Q: The target is a DUF6894 domain-containing protein from Methylobacterium.

Target sequence: MTRYFFNVYDGVSPIDTDGTELSDGQQARREAIRMAGLILMNEGDRLQAGRGWRLEVTDDTGLVLFQLDVQFTEMPGIVTLASDRARAASPRR

Starting minibinder: SSSLSATLTVVFLNAPAADSALFARPAREILEEVGDPDIDVSFRSRSRGGRPPLSEEDARFFVAGAIAFLRRAQ

Predicted complex (target, then binder):
């Protein structure tokens, strides 16, 4: 069992000072993926406000074992852009 | 009405390349079921070495969260 720390870098989340006892680094990686999925499921508004966030897993020595970078991007869709150009060129518009 | 395309890009660091492939399959399956052409999710991995991949169940859980987020963001 080793204590692992799960830090979300999104400009608002506090540093994980408690940590979690887990069997090994692979279990810590599984926990990180589950945690990231729950953030996306339940707290997505934070992602819409920012450019993205990173989840880092460290052991008790501070060695970074796993990182997950999440980026949210919105842009005019190819279908929407092509349709808008076609409509803008038509006499209807 | 105007429509935006929304993409979530997820990059794994210090994970084997197989982990990103593990996520792509459930992502394709769930995106096909949802049928929304305006959302997508992309997975990349920059691995330094191989470790056993995560389970498909764990990957599917994450992907479901990612797609739920994208649907709300629309």
């Amino acid at each position: 069992m080793t204590r692992y720390f799960f830090n979300v870098y999104d400009g608002v989340s506090p540093i994980d000072t408690d940590g979690t006892e887990l069997s090994d680094g692979q279990q810590a990686r599984r926990e990180a993926i589950r945690m990231a999925g729950l953030i996306l499921m339940n707290e997505g508004d934070r992602l819409q406000a920012g450019r993205g966030w990173r989840l880092e897993v460290t052991d008790d020595t501070g060695l970074v074992l796993f990182q997950l970078d999440v980026q949210f991007t919105e842009m005019p869709g190819i279908v929407t852009l092509a349709s808008d150009r076609a409509r803008a060129a038509s006499p209807r518009r | 009405s105007s429509s935006l395309s929304a993409t979530l890009t997820v990059v794994f660091l210090n994970a084997p390349a197989a982990d990103s492939a593990l996520f792509a399959r459930p992502a394709r399956e769930i995106l096909e079921e949802v049928g929304d052409p305006d959302i997508d999710v992309s997975f990349r991995s920059r691995s330094r070495g191989g470790r056993p991949p995560l389970s498909e169940e764990d990957a599917r859980f994450f992907v479901a969260g990612a797609i739920a987020f994208l649907r709300r963001a629309q």

A: All structures and binding effects here are predictions, so experiments might show something different.

Q: The first trial is L70W/R72K, in the binder's second helix. Leu70 rests on target Phe72, and Arg72 hydrogen-bonds to the backbone of target Leu40 and Met41. Is this a gain or a loss for binding?

A: A large predicted loss, with no reliable placement on the target. Tryptophan may be too bulky, or lysine may not reproduce arginine's hydrogen bonds, but the effects cannot be separated.

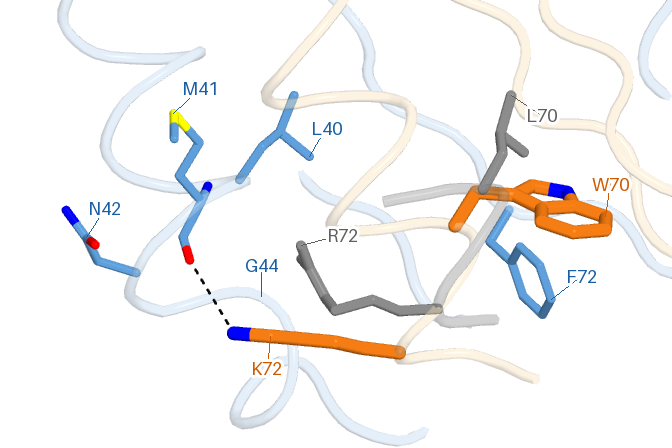
L70W/R72K near target Leu40, Met41 and Phe72, with old side chains gray, new ones orange and target residues blue. These views use one predicted model apiece and draw its polar contacts as dashes; the text counts only contacts that most of the models share.

Q: F69L changes a ring on that helix that lies against target Leu40, Gly44, Leu47 and Phe72. In brief, what is the consequence?

A: A steep predicted decline, and the binding arrangement becomes uncertain. Leucine is still hydrophobic, so this patch probably needs the reach and flat face of a ring.

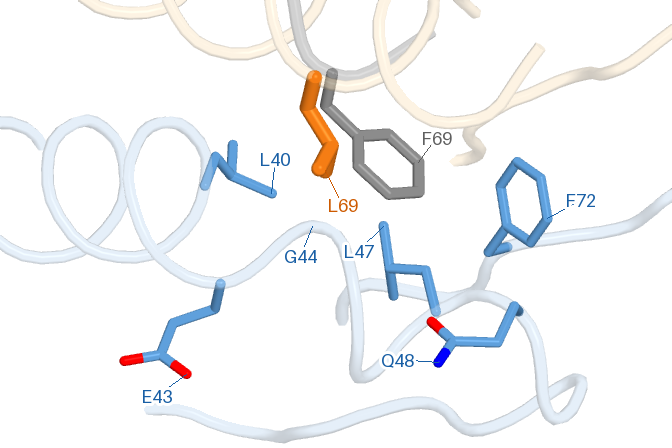
F69L beside target Leu40, Gly44, Leu47 and Phe72.

Q: Also on that helix, Phe62 covers target Ile33, Ala36, Gly37, Leu40 and Leu68, while Ala73 meets target Phe72. If we make F62Q/A73N, do we lose affinity?

A: Yes, predicted affinity falls sharply, and no convincing complex forms. Both edits put polar amides against nonpolar surface, which probably cannot repay the cost of shedding their water.

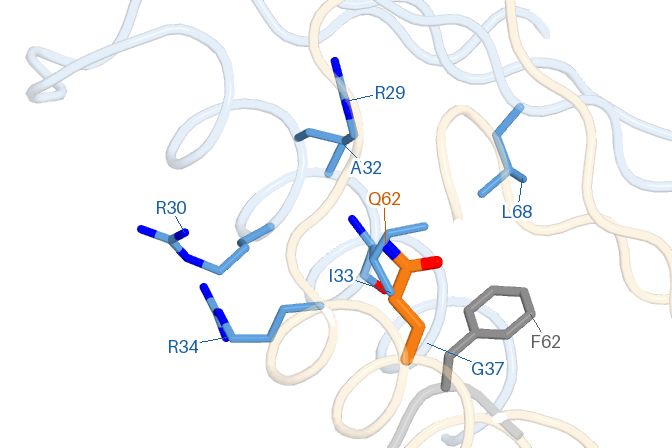
F62Q, overlaid on the parent's pose, near target Ile33, Gly37 and Leu68.

Q: In G65F/F69R, binder Gly65 only grazes target Gly37, Leu40 and Met41, and Phe69, one turn along, covers the patch around target Leu47. Gain or loss?

A: A heavy computed loss, with no dependable pose. Arginine brings charge to a hydrophobic patch, and a ring at position 65 may crowd the target's helix. Either could be responsible.

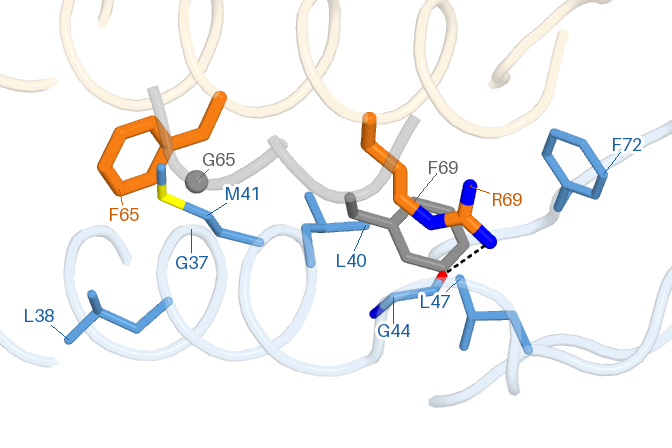
G65F/F69R near target Gly37, Met41, Leu47 and Phe72.

Q: T7L is in the binder's first strand, where Thr7 pairs backbone to backbone with target Thr73. How would you sum up its effect?

A: Essentially none is predicted, so the parent sequence stays. Leu7 keeps the hydrogen bond, as might be expected of a contact that does not use the side chain.

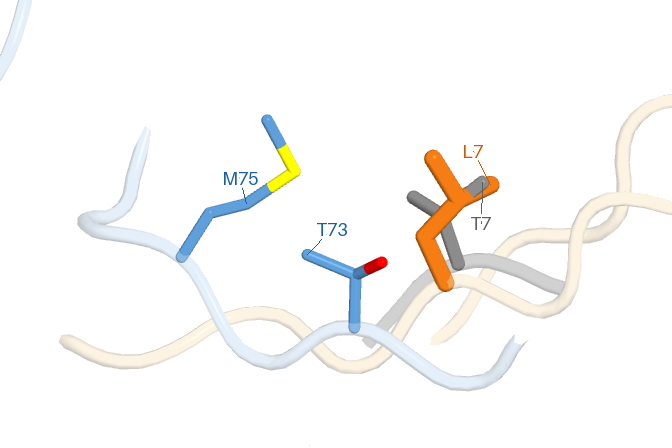
T7L beside target Thr73 and Met75.

Q: If we make G65W alone, replacing the glycine that skims target Gly37, Leu40 and Met41, do we lose affinity?

A: Yes, modelled affinity drops greatly. Trp65 contacts target Gly37 and Met41, and elsewhere binder Pro52 gains hydrogen bonds to target Gln26 and Arg29, and binder Asp58 leans on target Arg30. But binder Phe61 leaves target Gly37 and Leu38, and binder Ala15 leaves target Phe66. The large ring seems to wedge the binder out of position.

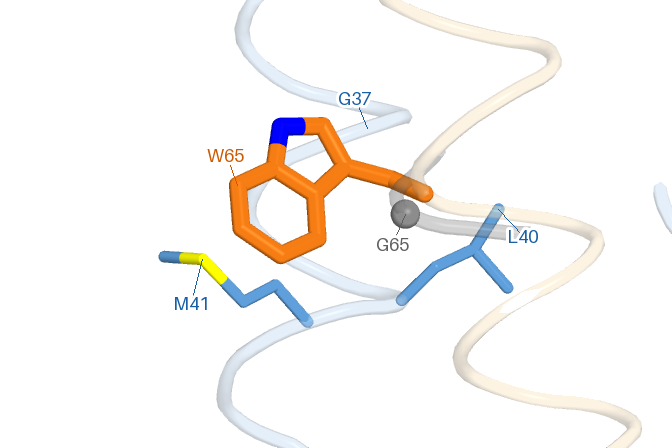
G65W facing target Gly37, Leu40 and Met41.

Q: L4A/L54K alters two binder loops. Leu4 brushes target Glu74 through Gly77, and Leu54 sits against target Arg30 and Ile33. Is that a gain or a loss, in your view?

A: A large loss is predicted, with no trustworthy pose. Lysine would trade hydrophobic contact for a positive charge near target Arg30, though trimming Leu4 may also contribute.

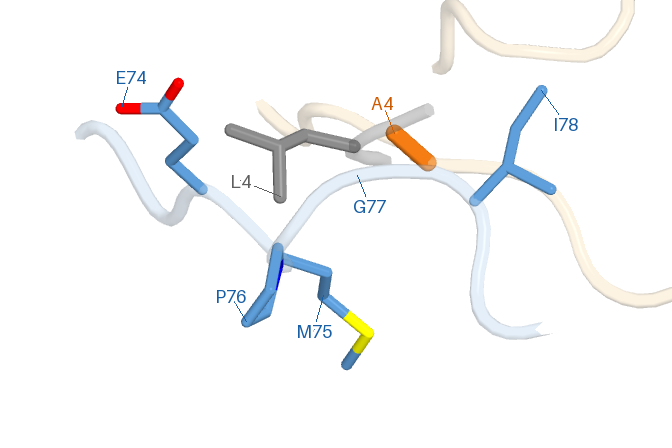
L4A near target Glu74, Met75 and Pro76.

Q: Next is L13V/F62L. Strand residue Leu13 pairs with the backbone of target Gln67 and rests against that residue, while Phe62 spans the patch around target Ile33 and Leu40. What is the consequence?

A: Decline, as predicted. Val13 loses the pairing and only skims target Val64 and Leu65. Leu62 keeps target Ile33 and Ala36 but no longer reaches Gly37, Leu40 or Leu68. Both losses plausibly matter.

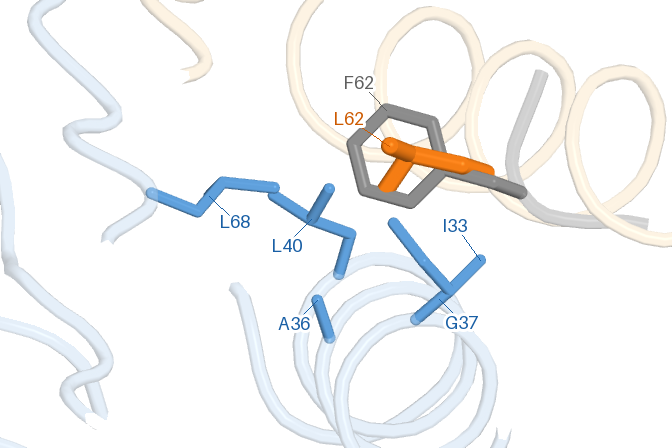
F62L among target Ile33, Ala36, Leu40 and Leu68.

Q: On the binder's strand, Ser5 pairs with the backbone of target Met75, and Phe12 touches target Ile33, Phe66 and Leu68. Does S5E/F12W cost affinity?

A: Yes, expected affinity falls a long way, and the binder has no clear placement. Tryptophan may overfill its site, but the glutamate cannot be ruled out.

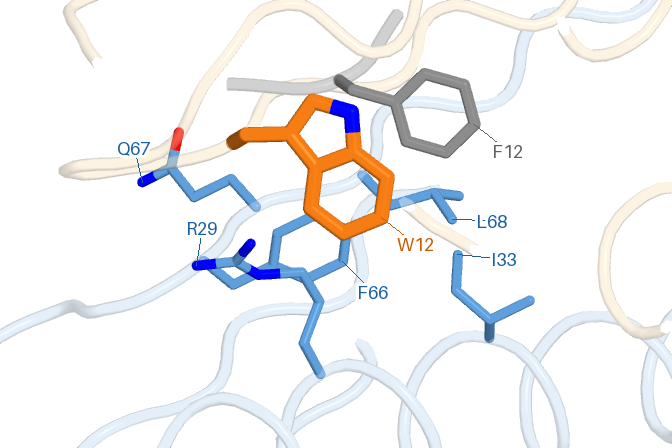
F12W, overlaid on the parent's pose, near target Ile33, Phe66 and Leu68.

Q: V10I/F62I changes strand residue Val10 and helix residue Phe62, which both touch target Leu68. Does binding gain or lose?

A: It is predicted to lose heavily. Ile10 adds target Val70, and binder Pro52 gains a hydrogen bond to target Arg29, but Ile62 reaches only target Ile33 and Ala36. Binder Leu8, Ala15 and Leu54 lose target Leu40, Phe66 and Arg30, respectively. Isoleucine probably cannot fill the ring's space, although neither edit is tested alone.

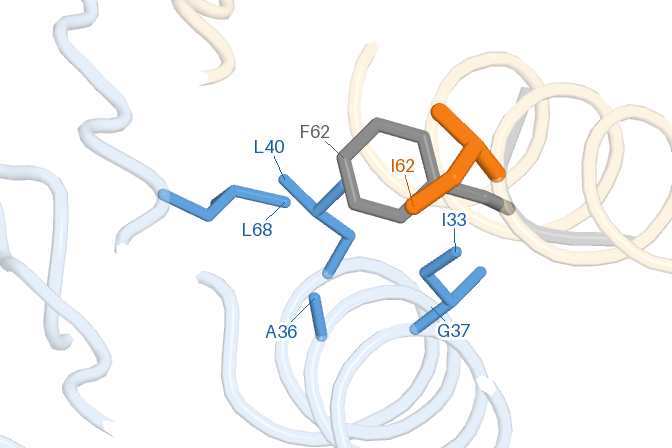
F62I among target Ile33, Ala36, Leu40 and Leu68.

Q: L8Y replaces a strand leucine nestled among target Leu40, Val70 and Phe72. Your short verdict?

A: A severe predicted decline, leaving no credible pose. This hydrophobic space likely has no room for a longer ring with a polar tip.

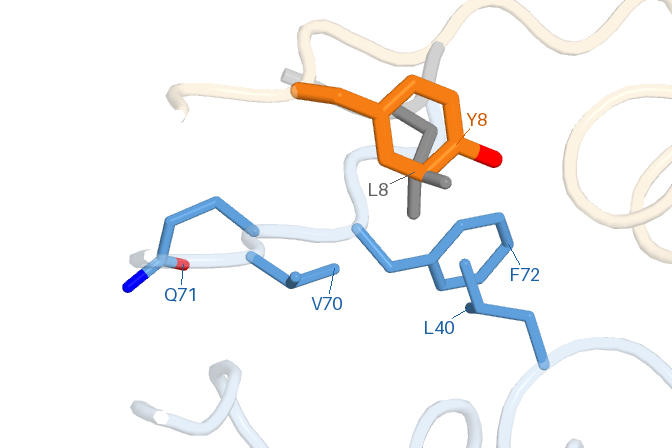
L8Y, overlaid on the parent's pose, near target Leu40, Val70 and Phe72.

Q: G65A returns to the helix glycine lying lightly against target Gly37, Leu40 and Met41. Do we lose affinity?

A: No, we gain predicted affinity, and this becomes the parent sequence. Ala65 settles against target Gly37 and Met41, and binder Phe61 now reaches Met41 too. A methyl group seems to fill a gap too small for tryptophan, and alanine also favors a helix more than glycine does.

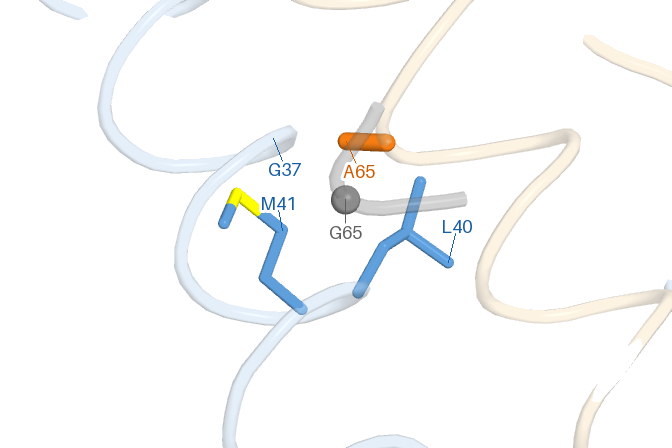
G65A facing target Gly37, Leu40 and Met41.

Q: In this parent, binder Leu4 touches target Pro76, and Phe69 still covers target Leu40, Gly44, Leu47 and Phe72. Is L4Y/F69Y a gain or a loss?

A: A predicted loss. Tyr4 adds target Glu74 and Tyr69 keeps the same neighbors, while binder Phe62 loses target Leu68. Burying a hydroxyl at position 69 may be costly, but the contacts do not settle the cause.

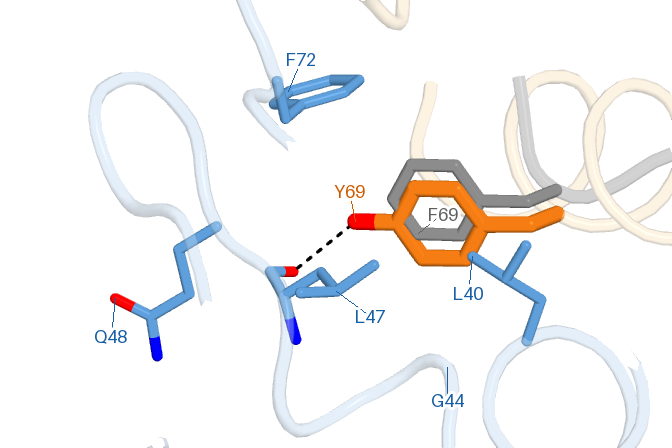
F69Y beside target Leu40, Gly44, Leu47 and Phe72.

Q: For L13Y/P53E, binder Leu13 pairs with target Gln67, and loop residue Pro53 has no lasting target contact. What is the consequence?

A: A predicted improvement, and both edits join the parent sequence. Tyr13 keeps the pairing and extends over target Asp69. Glu53 meets target Gln26 and forms a salt bridge with target Arg29, which also gains a hydrogen bond from binder Asn14. Binder Phe62 loses target Leu68 here too, so that loss appears tolerable. The broader ring, the charge pairing or both could explain the gain.

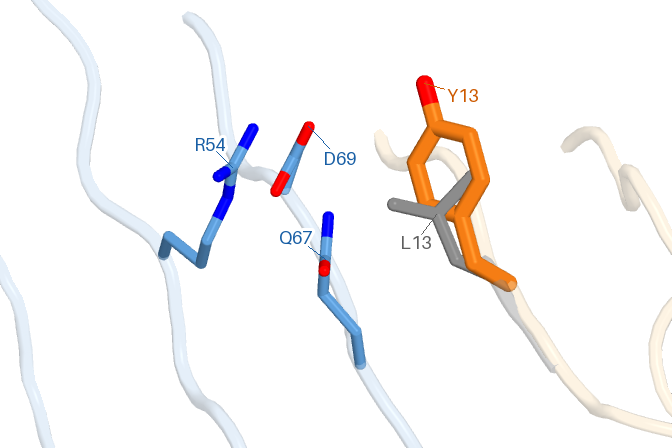
L13Y near target Arg54, Gln67 and Asp69.

Q: In the binder's second helix, Asp58 forms a salt bridge with target Arg30, and Ala65 touches target Gly37 and Met41. If we make D58E/A65Y, does affinity fall?

A: Yes, computed affinity falls steeply. Glu58 keeps the bridge and Tyr65 touches the same residues, but binder Phe61 loses target Arg34 and Gly37. The resemblance to G65W suggests crowding at position 65, without clearing D58E.

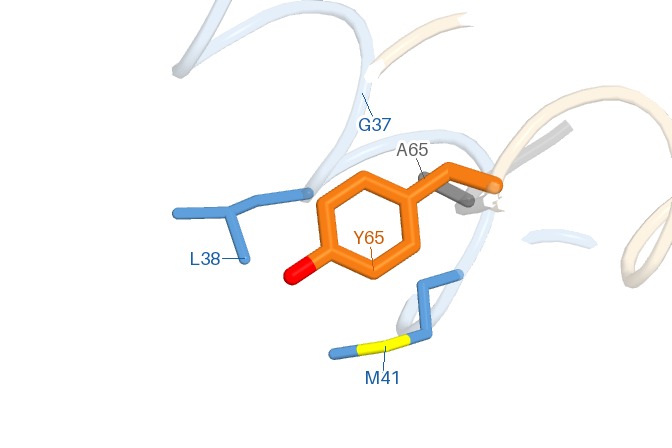
A65Y facing target Gly37, Leu38 and Met41.

Q: P26V/E53D changes Pro26 in the binder's first helix, which makes no consistent target contact, and Glu53, which meets target Gln26 and Arg29. Gain or loss?

A: A predicted gain, and both edits are carried forward. Asp53 keeps the salt bridge and adds a backbone hydrogen bond with target Gln26. Val26 stays off the interface, but nearby binder Phe23 now reaches target Ile33. The shorter acid may draw the loop closer, or removing proline may settle the helix.

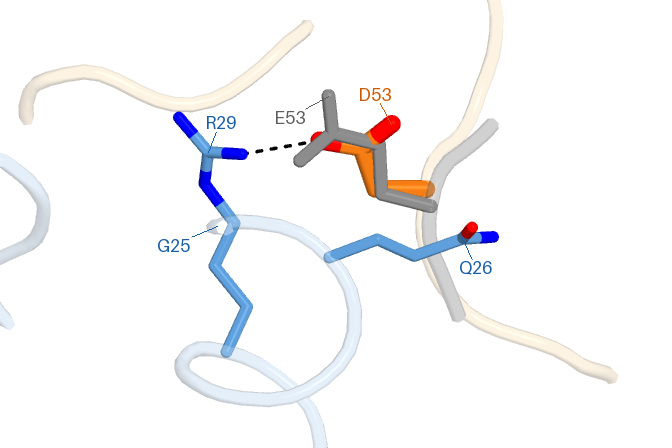
E53D near target Gly25, Gln26 and Arg29.

Q: N14D alters a loop residue that has a backbone hydrogen bond with target Arg29. In brief, what changes for binding?

A: About nothing, by prediction, so the edit is not kept. Asp14 bonds to target Gln67 instead, binder Arg48 comes near the like-charged target Arg29, and binder Leu4 loses target Pro76. These shifts may roughly cancel.

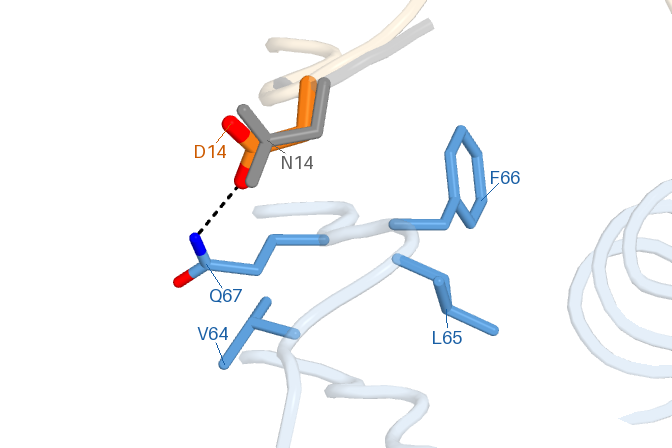
N14D near target Val64, Leu65, Phe66 and Gln67.

Q: Which design comes out best overall?

A: The one carrying L13Y/P26V/P53D/G65A, which has a confidently modelled interface and is predicted to bind far better than the start.

Final sequence: SSSLSATLTVVFYNAPAADSALFARVAREILEEVGDPDIDVSFRSRSRGGRPDLSEEDARFFVAAAIAFLRRAQ

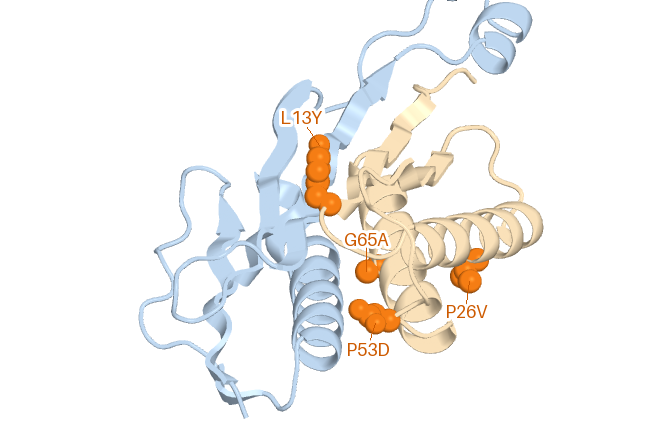
The final complex, with the target pale blue, the binder pale orange and side chains that differ from the start as orange spheres.

Q: What does this target want from a binder?

A: The predictions favor a binder strand, Ser5 to Tyr13, paired with the backbone of target Gln67 to Met75, alongside a helix covering the target's hydrophobic face. They favor leucine at binder position 8 and phenylalanine at 69. Phe12, Leu54 and Phe62 also look worth keeping, though they change only in paired edits. Position 65 appears to need a small side chain, with alanine filling the gap while leaving Phe61 in place.

At the rim, the favored design has acids at 53 and 58 facing target Arg29 and Arg30, and tyrosine at 13 over target Gln67 and Asp69, though their individual contributions are unresolved. The predictions argue against bulk at 65 or 8, smaller or polar replacements for the rings at 62 and 69, and probably positive charge near the target's arginines.